Side-chain replacements in a minibinder against a transcriptional regulator

The target was a transcriptional regulator.

Target sequence: MKGATMQIRPIRCEADYKAMLAEVSALIDLDPDADSPEGERLEVLGLLVEAYEEKKFPIAAPTPIEAIRFCMEQGGLTVADMKPYIGSPNRVYEVLNGTRQLSLAMIRRLMTLGIPAEVLVGHEDPVHT

Starting binder sequence: RPEIYPLAYRNEDGREIVVWVVKNPDGSWTIYVMREDGTIEEVDLSFPFPPRILFKIRRIRRQ

This is the structural model for those sequences.
């Protein structure tokens, strides 16, 4: 039984996932060196768990406004400091309260703060108008 | 300039947690959790992340 092809298997169902997640959790607690056998196993099993999770339990992305607020708070940026990215204070307030959508130009400039484009594009408008 | 890698999950109470994994310009890493009320807390890997989230944090920090 040991040493057969039973060590690495695809995750086909929730039971496989739970078993794999338990092993990944144990390996995480071990905190192995990346190039050790345990570290290499953690990397492979983690990829399998991740692939299953992306299909079954997609992680919600934060909203663009949440990302902008996070960057402002962590960078100590005031509304006035947002002028190079968004524009006048009135426009900044409108973006932050959700009454103004981000333009492509704003998105490009906001990316220079480190926010991924995927977050800034986000879940967008309802089809209305 | 920092690099920001957001993650999100639902905790045991069903509330959404946003995890901000940040690579600072000096190469160091900082982890923040943001709760539904907007409260942000800096944390380390002893925070009770689900194993799948902890694994993703480790992968992000390894790039």
């Amino acid at each position: 039984m040991k040493g057969a092809t039973m060590q690495i298997r695809p995750i086909r169902c929730e039971a496989d996932y739970k078993a794999m997640l338990a092993e990944v959790s144990a390996l995480i607690d071990l905190d192995p060196d990346a190039d050790s056998p345990e570290g290499e196993r953690l990397e492979v099993l983690g990829l399998l768990v991740e692939a299953y999770e992306e299909k079954k339990f997609p992680i919600a992305a934060p909203t663009p406004i949440e990302a902008i607020r996070f960057c402002m708070e962590q960078g100590g940026l005031t509304v006035a400091d947002m002028k190079p990215y968004i524009g006048s204070p009135n426009r900044v307030y409108e973006v932050l309260n959700g009454t103004r959508q981000l333009s492509l130009a704003m998105i490009r400039r906001l990316m220079t703060l480190g926010i991924p484009a995927e977050v800034l594009v986000g879940h967008e408008d309802p089809v209305h108008t | 300039r920092p690099e920001i890698y957001p993650l999100a999950y639902r905790n045991e109470d069903g509330r959404e947690i946003v995890v901000w994994v940040v690579k600072n310009p000096d190469g160091s890493w900082t982890i923040y959790v943001m709760r539904e009320d907007g409260t942000i807390e800096e944390v380390d890997l002893s925070f009770p992340f689900p194993p799948r989230i902890l694994f993703k944090i480790r992968r992000i920090r390894r790039q």

Every structure and effect reported here came from computational prediction of the interface, and none was measured.

Design 1 made the replacement P6->I in the binder's first strand, and predicted binding was weaker. The proline had rested against target P62 and V119. With isoleucine, the binder could not be placed reliably on the target. The compact ring may have suited this nonpolar spot better than a bulkier branched chain. The starting design remained the incumbent.

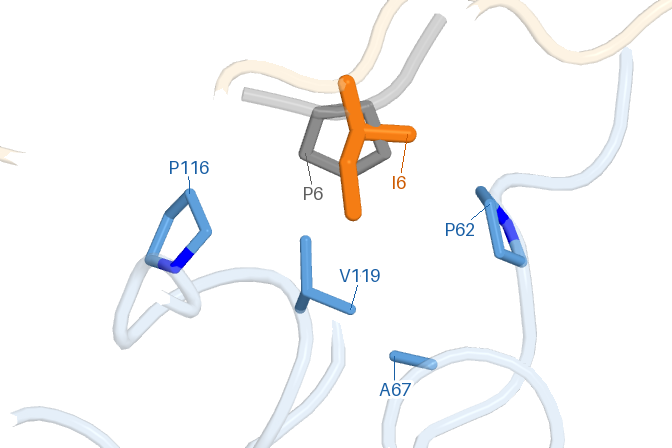
P6->I, with the old side chain in gray, the new one in orange and target P62, A67, P116 and V119 in blue. Dashes in these pictures mark polar contacts in a single prediction; the text follows the consensus of the predictions, so the two can differ.

Design 2, E16->W in the second strand, was predicted to be harmful. The glutamate had only grazed target A60, and the variant had no dependable binding arrangement. Losing so marginal a contact hardly explained the result, though the large indole may have been difficult to accommodate.

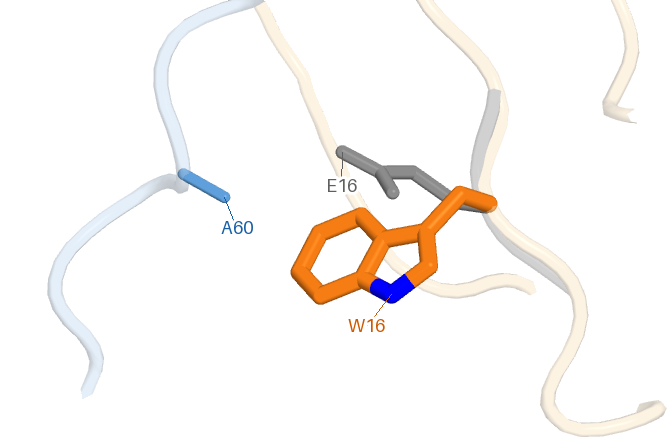
E16->W near target A60, with the variant laid onto the earlier design's pose.

In design 3, I4->V in the first strand weakened predicted binding. Binder I4 had lain against target F70 and G114 and shared a backbone-to-backbone hydrogen bond with G114. The valine variant's placement was uncertain. Since valine offers the same backbone groups and is only a carbon smaller, the reach of the side chain probably mattered.

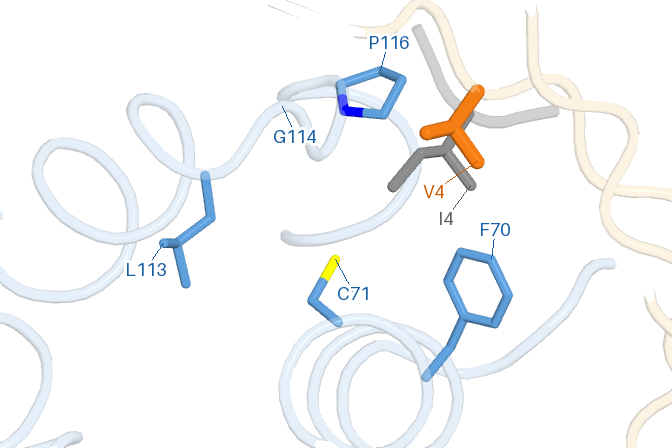
I4->V among target F70, C71, L113, G114 and P116.

Design 4 carried P6->L, and its predicted binding was weaker than the incumbent's. The proline's fit against target P62 and V119 gave way to a complex too uncertain to interpret. Leucine and isoleucine had now fared alike, suggesting that hydrophobicity alone could not stand in for proline's size and shape.

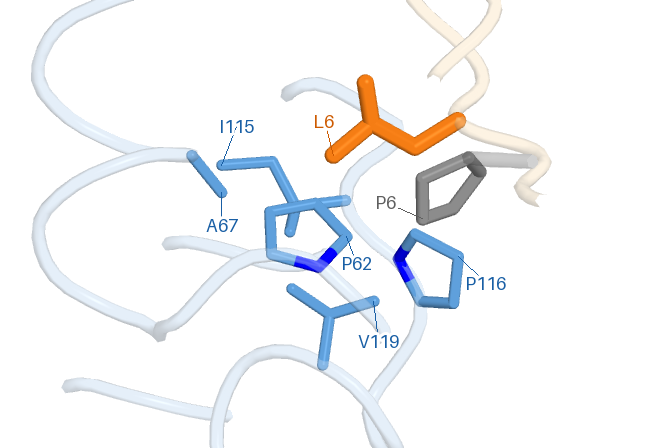
P6->L beside target P62, A67, I115, P116 and V119.

Design 5 combined P6->D with R59->V in the binder's helix, and predicted binding was far weaker. Binder P6 had touched target P62 and V119, while binder R59 had leaned on target L47 and formed a salt bridge with target E50. No trustworthy complex emerged. Putting a charge on a nonpolar patch and removing an ion pair could both have been costly, but their shares could not be separated.

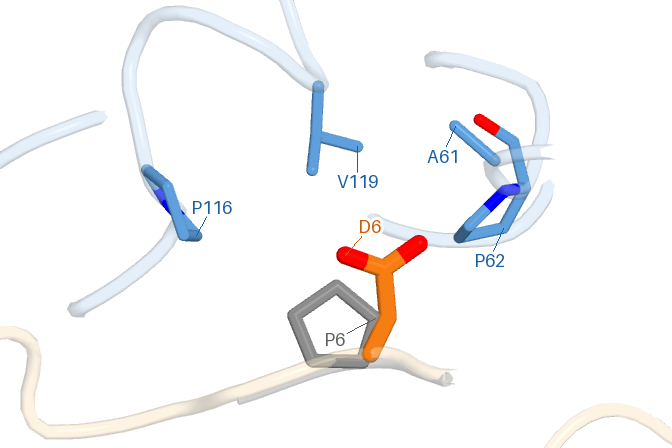
P6->D near target A61, P62, P116 and V119, with the variant overlaid on the earlier design's pose.

Design 6, M34->R in the third strand, was predicted to be harmless but brought no gain. Methionine had sat against target E66, whereas arginine only brushed it. Despite the opposite charges, no salt bridge appeared, and the incumbent kept its methionine.

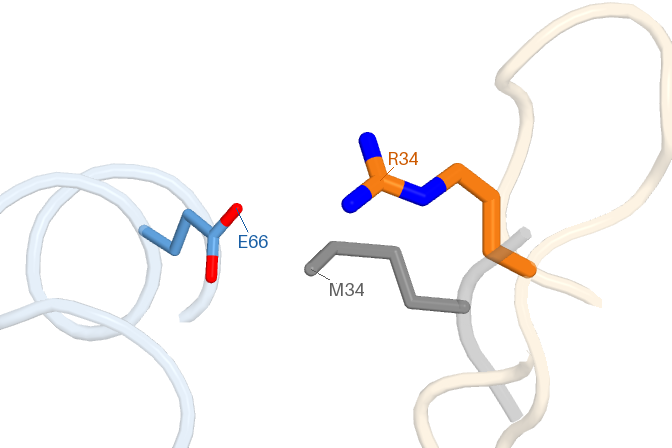
M34->R next to target E66.

With M34->L, design 7 had far weaker predicted binding. The methionine's contact with target E66 could not be compared with leucine's, because the variant's position was unresolved. Arginine had been tolerated while hardly touching E66, so loss of that contact was an unlikely cause. The site may have needed a flexible chain without leucine's early branch.

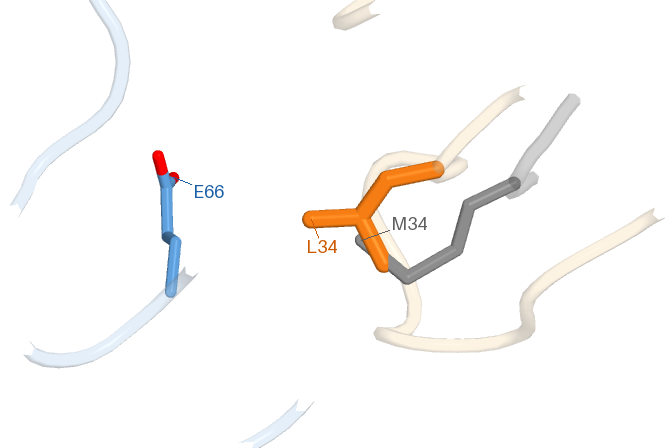
M34->L next to target E66.

In design 8, I40->N in the fourth strand made predicted binding stronger. Isoleucine had contacted target F70, and asparagine kept that contact while adding a hydrogen bond to target E73. An amide seemed well suited to this border between an aromatic ring and a carboxylate. In the helix, binder F55 gained contact with target E43, while binder P51 and R58 lost their packing against target L21 and I28, respectively. This design became the incumbent.

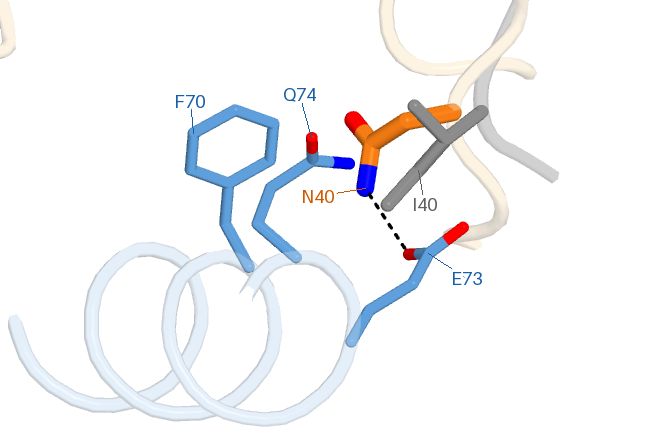
I40->N with target F70, E73 and Q74.

Design 9 introduced W20->F in the second strand, a replacement predicted to be harmful. Tryptophan had spanned target P62, E66, A67 and F70, but phenylalanine reached only A67 and F70. Binder A8 picked up target A60 and P62, binder E16 came close to the like-charged target E66, and binder R52 lost its salt bridge with target E53. Binder E16 and P51 also parted from target I59 and S25, respectively. The smaller ring apparently covered too little of this surface.

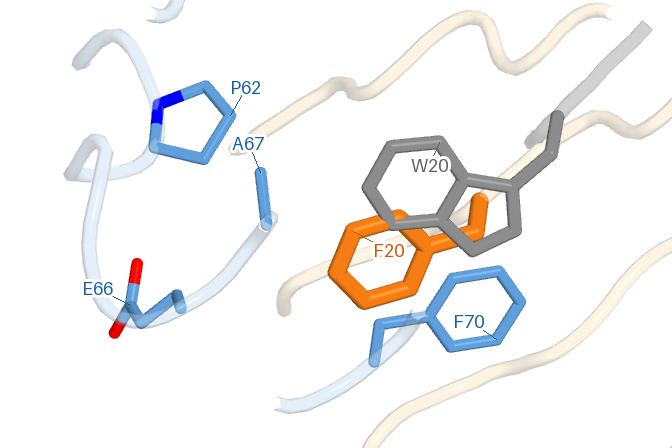
W20->F against target P62, E66, A67 and F70.

Design 10 paired N40->M with the helix replacement K56->E, and predicted binding fell far below the incumbent's. Binder N40 had touched target F70 and hydrogen-bonded to E73, and binder K56 had formed a salt bridge with target E50. The variant could not be positioned with confidence. Methionine cannot donate the amide's hydrogen bond, and glutamate would be expected to repel E50, so either or both could have been responsible.

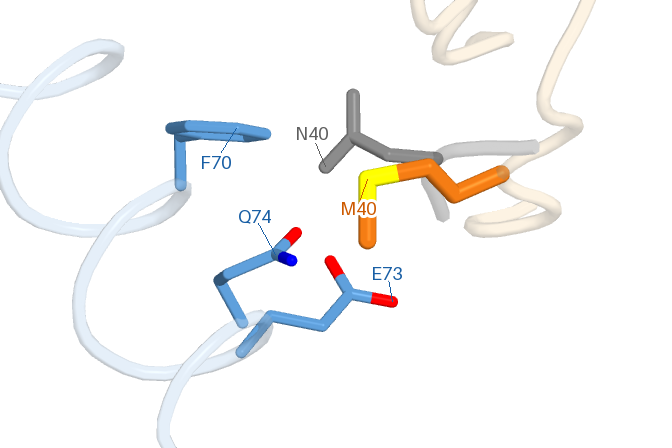
N40->M with target F70, E73 and Q74.

Design 11 made L7->I in the first strand and R52->S in the helix, which together were predicted to be helpful. Neither residue at binder position 7 touched the target consistently. At position 52, arginine's packing and salt bridge with target E53 gave way to a hydrogen bond from serine. Binder P51 regained target L21, and binder R58 met target L42. The shorter side chain may have let the helix settle better, although an indirect effect of binder I7 was also possible. Both replacements joined N40 in the new incumbent.

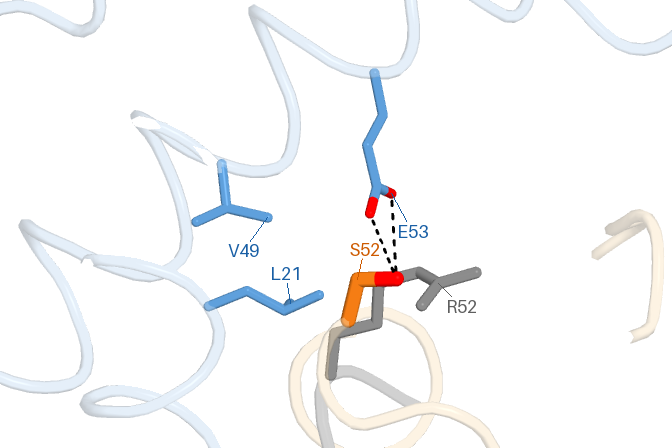
R52->S near target L21, V49 and E53.

For design 12, with N40->D and the helix replacement P51->A, predicted binding was weaker. Aspartate still touched target F70, but it set a negative charge beside target E73, where asparagine had made hydrogen bonds. Alanine kept proline's contact with target S25 and lost the one with L21. Elsewhere, binder R62 gained a salt bridge with target D31, and binder M34 left target E66. Repulsion and reduced packing were both plausible causes.

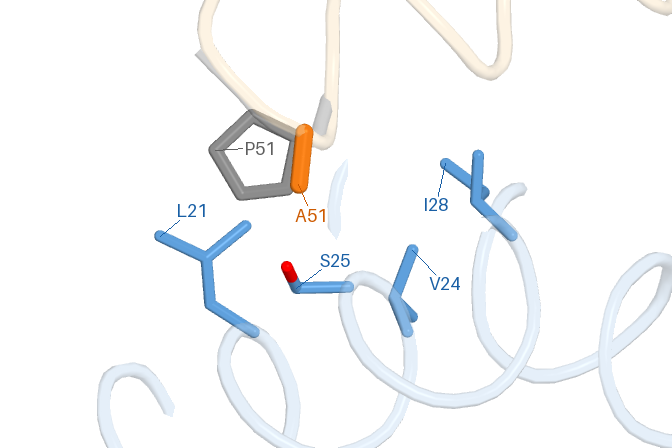
P51->A facing target L21, V24, S25 and I28.

Design 13 joined P6->Y to W20->F, and the pair was predicted to be harmful. Tyrosine retained proline's contacts with target P62, P116 and V119 and added A67, while phenylalanine held only target F70 from the tryptophan's broad footprint. Binder R1, I4 and E16 lost their packing against target T112, G114 and I59, respectively. Enlarging one ring evidently did not make up for shrinking the other. Since W20->F had been unfavorable alone, the tyrosine's own effect stayed unclear.

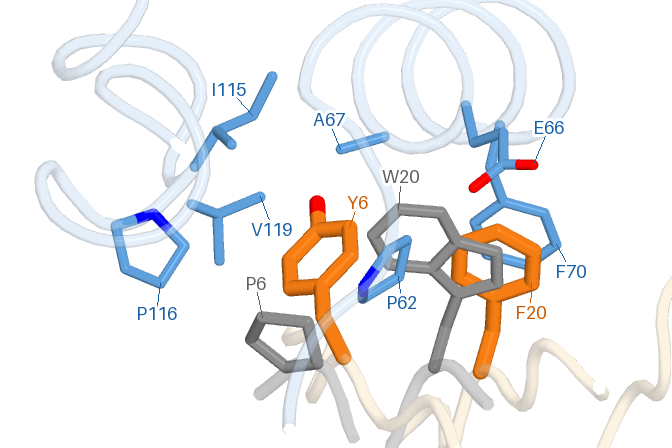
P6->Y and W20->F among target P62, E66, A67, F70, I115, P116 and V119.

In design 14, N40->I restored the starting residue and weakened predicted binding. Isoleucine lay against target F70 and E73, but the hydrogen bonds to E73 were gone, as was the contact between binder E16 and target I59. This mirrored design 8 and supported the inference that E73 was better served by a hydrogen-bond donor than by nonpolar contact.

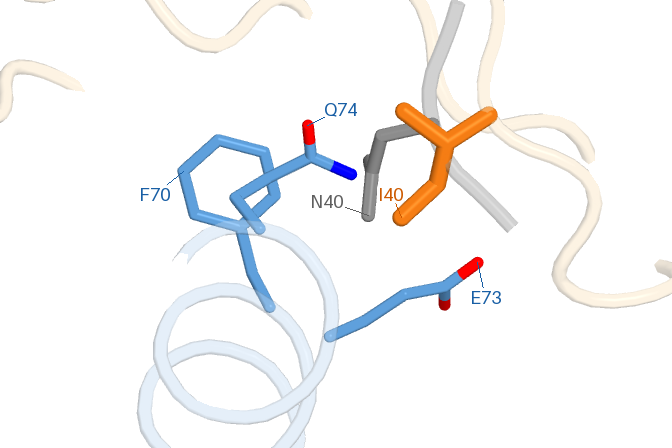
N40->I with target F70, E73 and Q74.

Design 15 carried E16->R in the second strand, and predicted binding was stronger. Glutamate had simply rested on target I59. Arginine kept that contact, hydrogen-bonded to the backbone of target A60 and A61, and formed a salt bridge with target E66. Binder R10 also came against target I59. The gain probably arose from a long, flexible chain whose positive tip could satisfy backbone carbonyls and a carboxylate together, which neither glutamate nor tryptophan could match. This design became the incumbent.

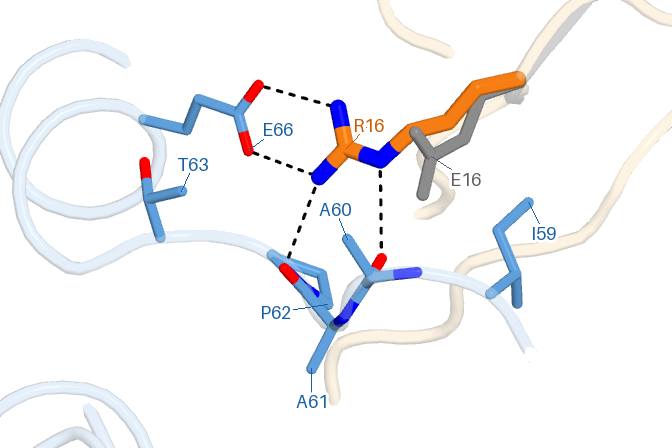
E16->R alongside target I59, A60, A61, P62, T63 and E66.

Design 16 combined P6->T with F55->W in the helix and left predicted binding about the same. Threonine kept target P62 but lost P116 and V119. Tryptophan retained phenylalanine's contacts with target L42, E43, G46, L47 and E50 and extended to I28. Among other shifts, binder R58 moved its hydrogen bond from the backbone of target P32 to that of I28, and binder N40 lost its backbone hydrogen bond with target E73. Gains and losses may have cancelled, or each replacement may have been neutral. Neither was kept.

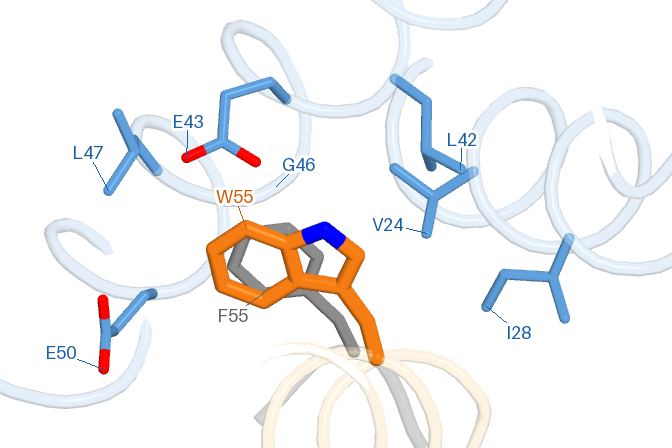
F55->W among target V24, I28, L42, E43, G46, L47 and E50.

Design 17, A8->I in the first strand, was predicted to be neither helpful nor harmful. Alanine had touched target P62, and isoleucine reached target I59 and A61 as well, but binder P6 lost contact with target P116. The extra bulk seemed to redistribute packing without improving it, and the incumbent stood.

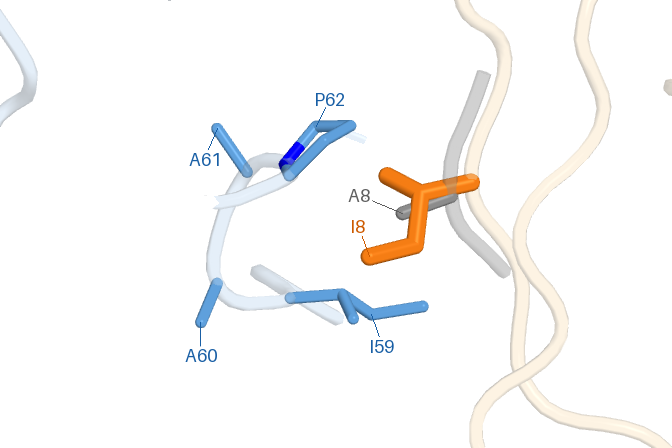
A8->I beside target I59, A60, A61 and P62.

The best design overall was design 15, which carried L7->I, E16->R, I40->N and R52->S. Its predicted binding was far stronger than that of the start, and its interface was modelled with confidence.

Final binder sequence: RPEIYPIAYRNEDGRRIVVWVVKNPDGSWTIYVMREDGTNEEVDLSFPFPPSILFKIRRIRRQ

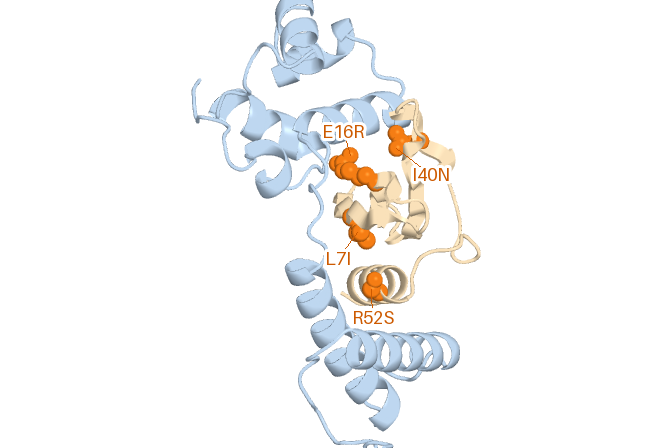
The whole final complex, with the target in pale blue, the binder in pale orange and the side chains that differ from the start as orange spheres.

On the binder's strands, the predictions favored closely fitted nonpolar side chains over the target surface around P62, A67, F70 and V119. That meant a broad tryptophan at binder position 20, isoleucine at 4 and a compact residue at 6, where proline was the best supported. Binder V18, V22 and Y32 also lined this surface but were never varied. The clearest gains came from polar partners for the neighboring acids: arginine at binder position 16 for target E66 and the nearby backbone, and asparagine at 40 as a neutral donor for target E73.

Along the helix, the favored design set an aromatic ring at binder position 55 against target G46 and its neighbors, with binder P51 on target L21 and S25. Binder K56 and R59 faced target E50, binder R58 and R62 paired with target D31, and a small serine at 52 sufficed for target E53. These preferences were less certain, because no helix replacement was tested alone.

The predictions argued against shrinking binder I4 or W20, and against leucine or isoleucine at 6, tryptophan at 16, leucine at 34 and isoleucine at 40. Every design that added an acid, at binder position 6, 40 or 56, also had weaker predicted binding, although each carried a second replacement.